Nanobody substitutions against a Campylobacterales N-acetyltransferase

The target is an N-acetyltransferase from Campylobacterales: MILKAQKYHLEALYQIEQECFGDDIYMLSKNNIAYHIKKGNILIYLSNQKIAGYILTINYKHSIRIYSLAIRQEFLKMGIATKLCQKVIQTSAKKVYLEVRKSNQIAIKLYEKLGFKIIKELPLYYQNEDGLKMLYS

The starting nanobody, numbered sequentially along its chain, is: QVQLVESGGGVVQPGRSLRLSCAASGFTVDEYNMGWYRQAPGKQRELVAYIFPYGGGTRYADSVKGRFTISRDNSKNTMYLQMNSLKPEDTAVYYCARADSAHSAGEYWGQGTQVTVSS

Folding the sequences together gives this model.
């Protein structure tokens, strides 16, 4: 079940961020997550009363950017990332952009199956790794 | 069009201070992840300091913690790096960058400013 995140989800979302990105100096802070909850920018996936993952989007005048997407380890390979991305695509009439690590072939294949196309290579966009910019239109 | 222009580099003796500036245009600095990076000759570019939008805090490389401070002034649309207690190993070209997505360095980069710390 996909829901808009609420204030009382903050601690659980921060735990997901720590689980998925805890070794990353770019990890979102609790204050960042709280701000985006307040703005309505975060959708969560509930599975068996647990938050399995989230998608954070930023809505611009002519486009939407998938700013962050994270799935808890125990919920990987259950199609949750696909369902969260589909929700964003299906509820938007706008172009959708994202960036992904060049090495993340699983995510790249997922996005290509959803209709995203690689439009640009981004040198060293991630710590010590190139990124790819992808577009759904 | 997004532009980032670094300034404030120079030649200084060990133990001295410098303040770098990153003047931004085409966007508001408080709305994006931004960072300072440096590249010494023959080395890969590395993160020095990072600042999150909307009061989300800062991050620092271990080598600069306690010595460097990243900040921004929204009225001047400018990001800063205050560098105290400079060491010869801080010698590098310093770049500022803006990231459009989480967990990333940046798509938009300045041209860089040289910092040289030598006696």
């Amino acid at each position: 079940m996909i829901l808009k995140a609420q204030k009382y989800h903050l601690e659980a979302l921060y735990q997901i961020e720590q689980e998925c990105f805890g070794d990353d100096i770019y990890m979102l802070s609790k204050n960042n997550i709280a701000y985006h909850i307040k703005k309505g920018n975060i959708l969560i996936y509930l599975s068996n009363q647990k938050i399995a993952g989230y998608i954070l989007t930023i809505n611009y005048k002519h486009s939407i950017r998938i700013y962050s997407l994270a799935i808890r380890q125990e919920f990987l390979k259950m199609g949750i990332a696909t369902k969260l991305c589909q929700k964003v695509i299906q509820t938007s009439a706008k172009k959708v952009y994202l960036e992904v690590r060049k090495s993340n072939q699983i995510a790249i294949k997922l996005y290509e199956k959803l209709g995203f196309k690689i439009i640009k290579e981004l040198p060293l966009y991630y710590q010590n790794e190139d990124g790819l910019k992808m577009l759904y239109s | 069009q997004v532009q980032l222009v670094e300034s404030g580099g120079g030649v200084v003796q060990p133990g001295r201070s410098l303040r770098l500036s990153c003047a931004a245009s085409g966007f508001t600095v408080d709305e994006y992840n931004m960072g300072w990076y440096r590249q010494a000759p023959g080395k890969q570019r590395e993160l020095v300091a990072y600042i999150f939008p909307y009061g989300g805090g800062t991050r620092y490389a271990d080598s600069v913690k306690g010595r460097f401070t990243i900040s921004r002034d929204n009225s001047k649309n400018t990001m800063y790096l205050q560098m105290n207690s400079l060491k010869p190993e801080d010698t590098a070209v310093y770049y500022c960058a803006r990231a459009d997505s989480a967990h990333s360095a940046g798509e938009y980069w300045g041209q860089g400013t040289q910092v040289t710390v030598s006696s």

All structures and changes in binding described here are computational predictions, not experimental observations.

The first candidate, G56A+E107T, is a much poorer predicted binder than the starting design. Originally, the backbone of Gly56 in CDR2 hydrogen-bonds to target Ser29, while Glu107 in CDR3 forms salt bridges with target Lys120 and Lys133. The candidate cannot be placed reliably on the target, so its contacts are unknown. Losing the charge that pairs with the lysines is a plausible cause, but the two substitutions cannot be judged separately.

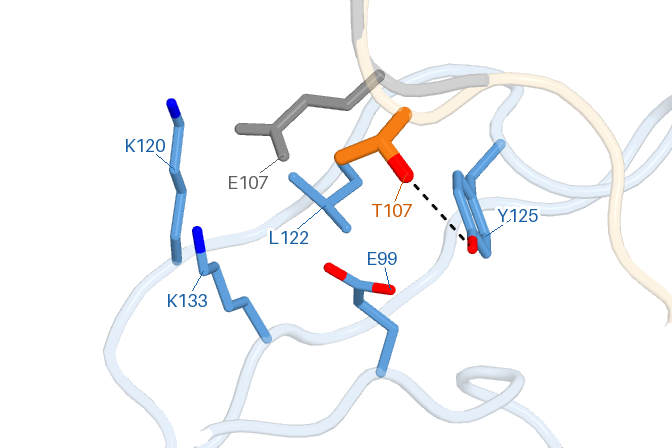
E107T is shown near target Glu99, Lys120 and Lys133, with the old side chain gray, the new one orange and target residues blue. Each close-up shows one of several predicted models, with close polar atoms joined by dashes; only those that persist from model to model count as bonds in the text.

H103F, in CDR3, gives a large predicted loss against the starting design. His103 hydrogen-bonds to target Glu17 and rests against Phe21 and Tyr26. No dependable complex emerges with phenylalanine, which keeps a ring but cannot make that hydrogen bond. Target Glu17 probably needs a polar partner.

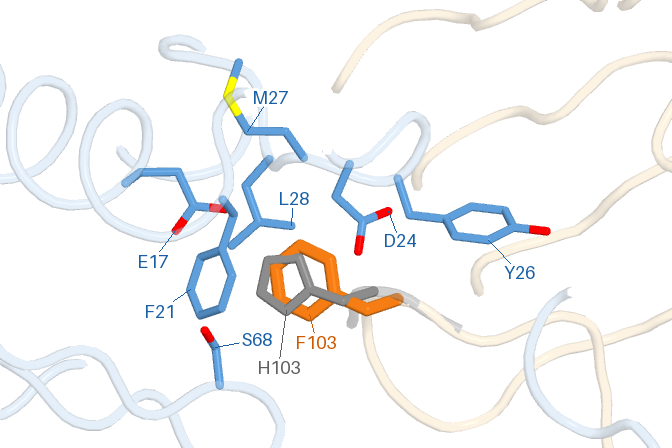
H103F is shown with target Glu17, Phe21 and Tyr26.

With A102W, also in CDR3, predicted binding is far weaker. Ala102 fits against target Leu28 and Tyr67 and pairs its backbone with that of Tyr67. The binding position becomes uncertain, and the likely explanation is that tryptophan is too bulky for a spot where the two backbones meet.

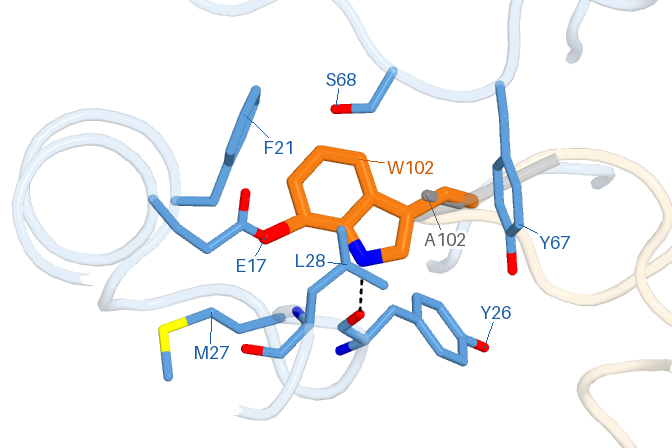
A102W is shown among target Tyr26, Leu28 and Tyr67.

G56L brings a large predicted gain and becomes the running best. Where glycine offers only a backbone hydrogen bond to target Ser29, Leu56 bonds through its backbone to target Asn32 and lays its side chain against Asn32 and Tyr35. Covering this face of the target helix appears to outweigh some packing lost elsewhere.

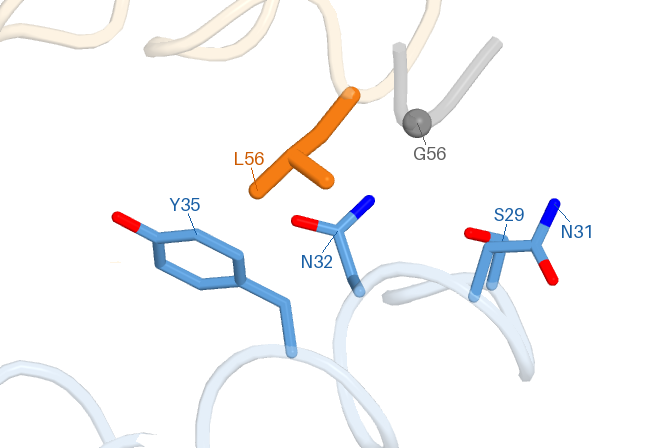
G56L is shown beside target Ser29, Asn32 and Tyr35.

Adding S104G+A105V in CDR3 makes computed binding go up, and both join Leu56 in the running best. Ser104 hydrogen-bonds to target Tyr125, whereas Gly104 only grazes the target. Val105 keeps alanine's backbone pairing with Tyr125 and adds packing against target Tyr26, Tyr125 and Gln127. The extra nonpolar contact may help, as may glycine's freedom to bend the loop, but neither substitution is tested alone.

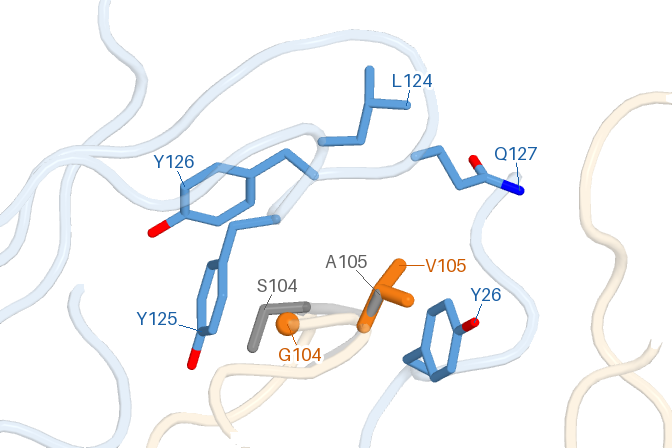
S104G+A105V is shown with target Tyr26, Tyr125 and Gln127.

Y32L+A102V ranks far lower than the running best. In CDR1, Leu32 lies against target Tyr60, as the tyrosine does. Val102 keeps alanine's packing partners and reaches target Tyr26, but loses the backbone hydrogen bond to Tyr67. Together with A102W, this suggests little spare room at position 102, although Y32L may share the cost.

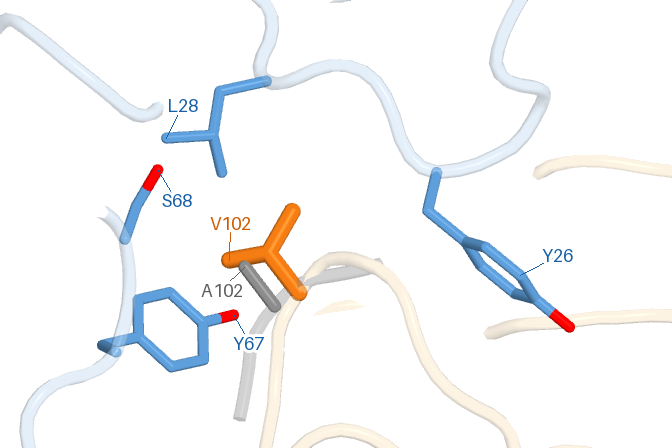
A102V is shown with target Tyr26, Leu28 and Tyr67.

For E31D+V105P, computed binding goes down. Glu31 in CDR1 only brushes target Tyr60, and Asp31 gains a backbone hydrogen bond to target Arg65. Pro105 still touches target Tyr125 but gives up valine's backbone pairing with it and the packing against Tyr26 and Gln127. Proline has no amide hydrogen to donate, which could explain the result, though its effect is not isolated.

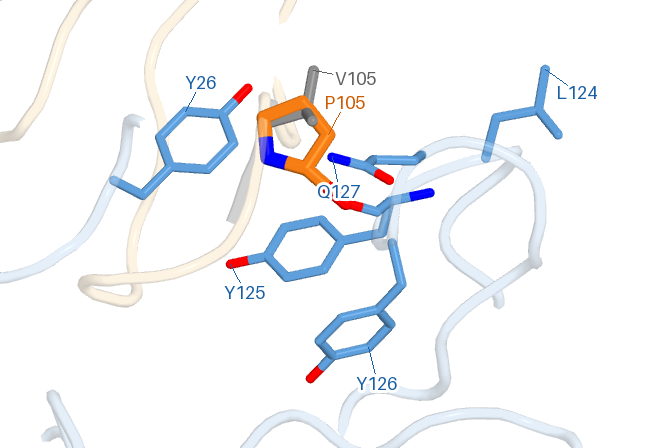
V105P is shown beside target Tyr26, Tyr125 and Gln127.

Y54R+G104N is a much poorer predicted binder. Arg54 in CDR2 retains tyrosine's contact with target Tyr35. Asn104 makes more contact than glycine, hydrogen-bonding to target Tyr125 and leaning on Tyr125 and Tyr126. However, binder Asp100 and Ser101 both lose backbone hydrogen bonds to Tyr125. The asparagine may unseat the loop, or arginine may suit its aromatic neighbor poorly.

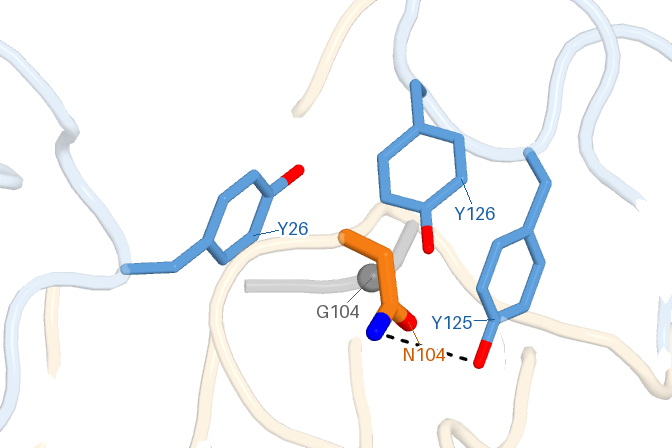
G104N is shown with target Tyr26, Tyr125 and Tyr126.

S101G, in CDR3, is a predicted loss. Ser101 sits against target Tyr67 and hydrogen-bonds to Glu99 and Tyr125. Glycine reaches the latter two through backbone hydrogen bonds only and no longer packs against Tyr67. The small hydroxyl side chain seems useful for tying these parts of the site to the loop.

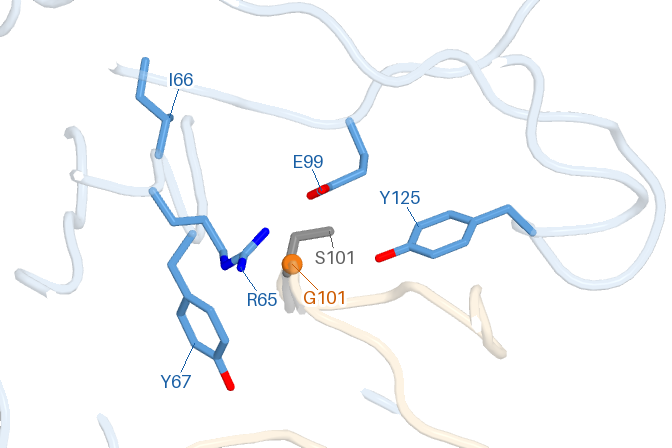
S101G is shown among target Tyr67, Glu99 and Tyr125.

Predicted binding is much weaker with Y32K+A99V. Lys32 trades ring packing against target Tyr60 for a hydrogen bond. Ala99 in CDR3 lightly touches target Tyr125, while valine finds no lasting contact. Next door, binder Asp100 loses its backbone hydrogen bond to Tyr125. Either the missing aromatic contact or a shift in CDR3 could be responsible.

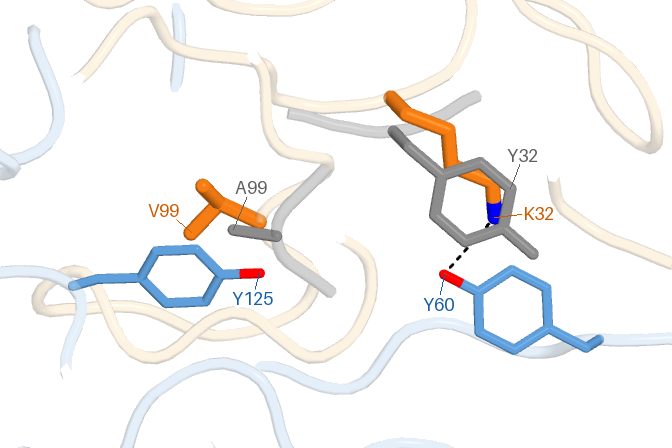
Y32K+A99V is shown with target Tyr60 and Tyr125.

H103R ranks lower than the running best. Arginine turns histidine's hydrogen bond to target Glu17 into a salt bridge, stays against Phe21, and hydrogen-bonds to Ser68 and the Tyr26 backbone. Meanwhile, packing against Tyr26 disappears, and binder Phe52, Leu56 and Ala102 each lose contact with target Asn32 or Leu28 in part or in full. The charge suits Glu17, but the longer side chain may disturb the surrounding fit.

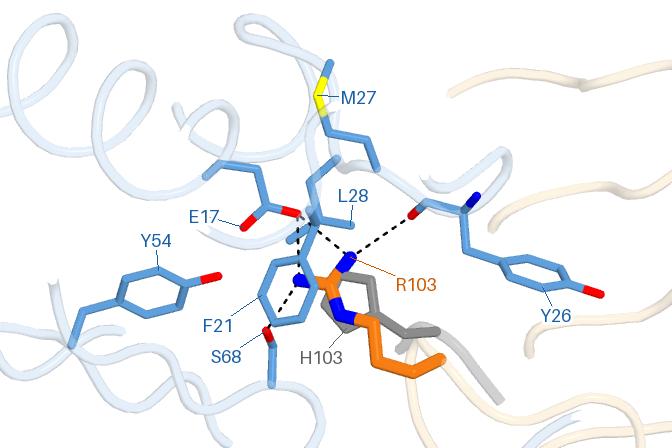
H103R is shown with target Glu17, Phe21, Tyr26 and Ser68.

Y54F is a better predicted binder and is carried forward in the running best. Binder Tyr54 packs against target Tyr35 alone, whereas Phe54 also reaches His36 and Ile58. Removing the hydroxyl probably lets the ring settle into this largely nonpolar patch without burying a polar group.

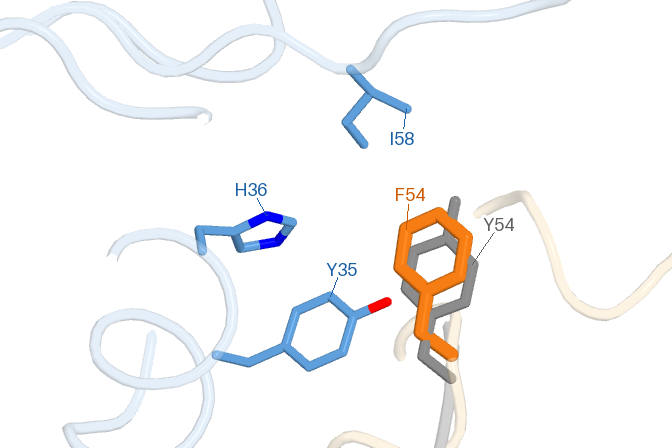
Y54F is shown beside target Tyr35, His36 and Ile58.

F52S+G104I produces a large predicted loss. In the running best, Phe52 of CDR2 rests on target Tyr26 and Leu28, and Gly104 hardly meets the target. The candidate's modelled placement is too uncertain to assign contacts. Serine removes a hydrophobic ring and isoleucine may crowd CDR3, so either could matter.

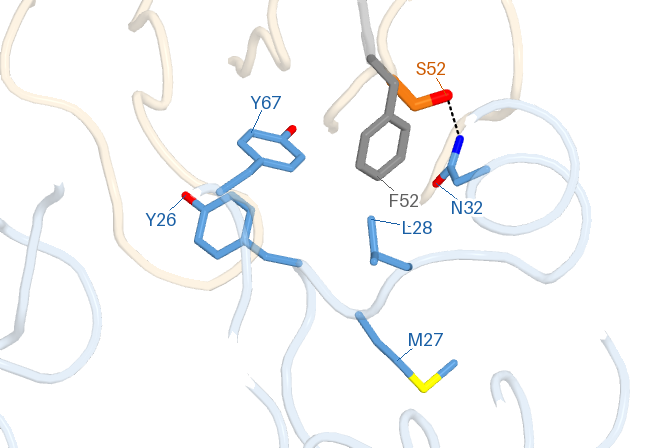
F52S is shown with target Tyr26, Leu28 and Asn32.

With F52N alone, computed binding goes down sharply. Asparagine hydrogen-bonds to target Asn32 but gives up phenylalanine's packing against Tyr26 and Leu28. A polar contact appears to be a poor exchange for covering that hydrophobic surface, a reading that also fits the serine candidate.

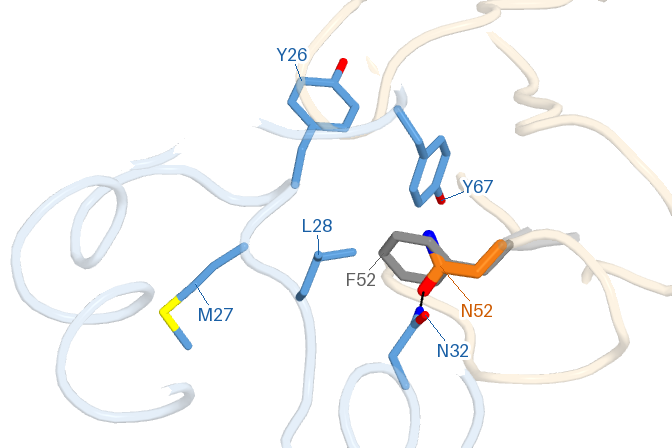
F52N is shown near target Tyr26, Leu28 and Asn32.

L56S+H103W ranks far lower than the running best. It replaces the leucine lying against target Asn32 and Tyr35 and the histidine contacting target Glu17 and Phe21, and no trustworthy bound arrangement results. Serine is probably too small to cover the helix and tryptophan may be too large for its site, but their shares are unknown.

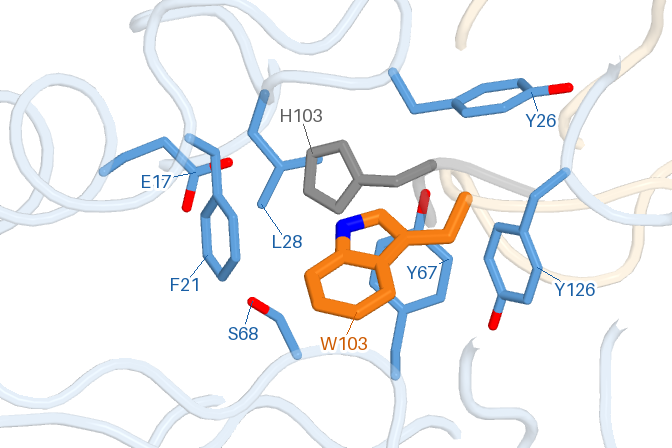
H103W is shown among target Glu17, Phe21 and Tyr26.

The best design overall carries Y54F+G56L+S104G+A105V, has a confidently modelled interface, and is a far better predicted binder than the starting nanobody: QVQLVESGGGVVQPGRSLRLSCAASGFTVDEYNMGWYRQAPGKQRELVAYIFPFGLGTRYADSVKGRFTISRDNSKNTMYLQMNSLKPEDTAVYYCARADSAHGVGEYWGQGTQVTVSS

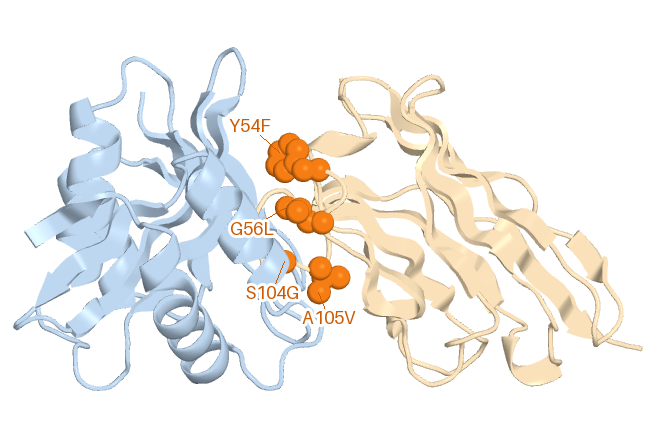
The final complex is shown with the target pale blue, the binder pale orange and the substituted side chains as orange spheres.

Against this target, the predictions favor hydrophobic side chains in CDR2: Phe52 on target Tyr26 and Leu28, Phe54 on Tyr35, His36 and Ile58, and Leu56 along Asn32 and Tyr35. Binder Tyr32 covers target Tyr60, and the framework residues Tyr37, Leu47 and Tyr50, which are never varied, gather around target Tyr26.

In CDR3, they favor a close fit that preserves backbone hydrogen bonds to target Tyr67 and Tyr125. That means a small hydroxyl at binder position 101, alanine at 102, histidine at 103 facing target Glu17, and glycine with valine at 104 and 105. Acidic Asp100 and Glu107 meet target Arg65 and the Lys120 and Lys133 pair, respectively, though neither is tested alone.

The predictions most clearly disfavor a small polar residue at binder position 52, glycine at 101, bulk at 102, and phenylalanine or arginine at 103. Paired substitutions also cast doubt on larger residues at 104 and proline at 105. A new hydrogen bond or salt bridge seems not to pay when it costs existing packing or backbone pairing.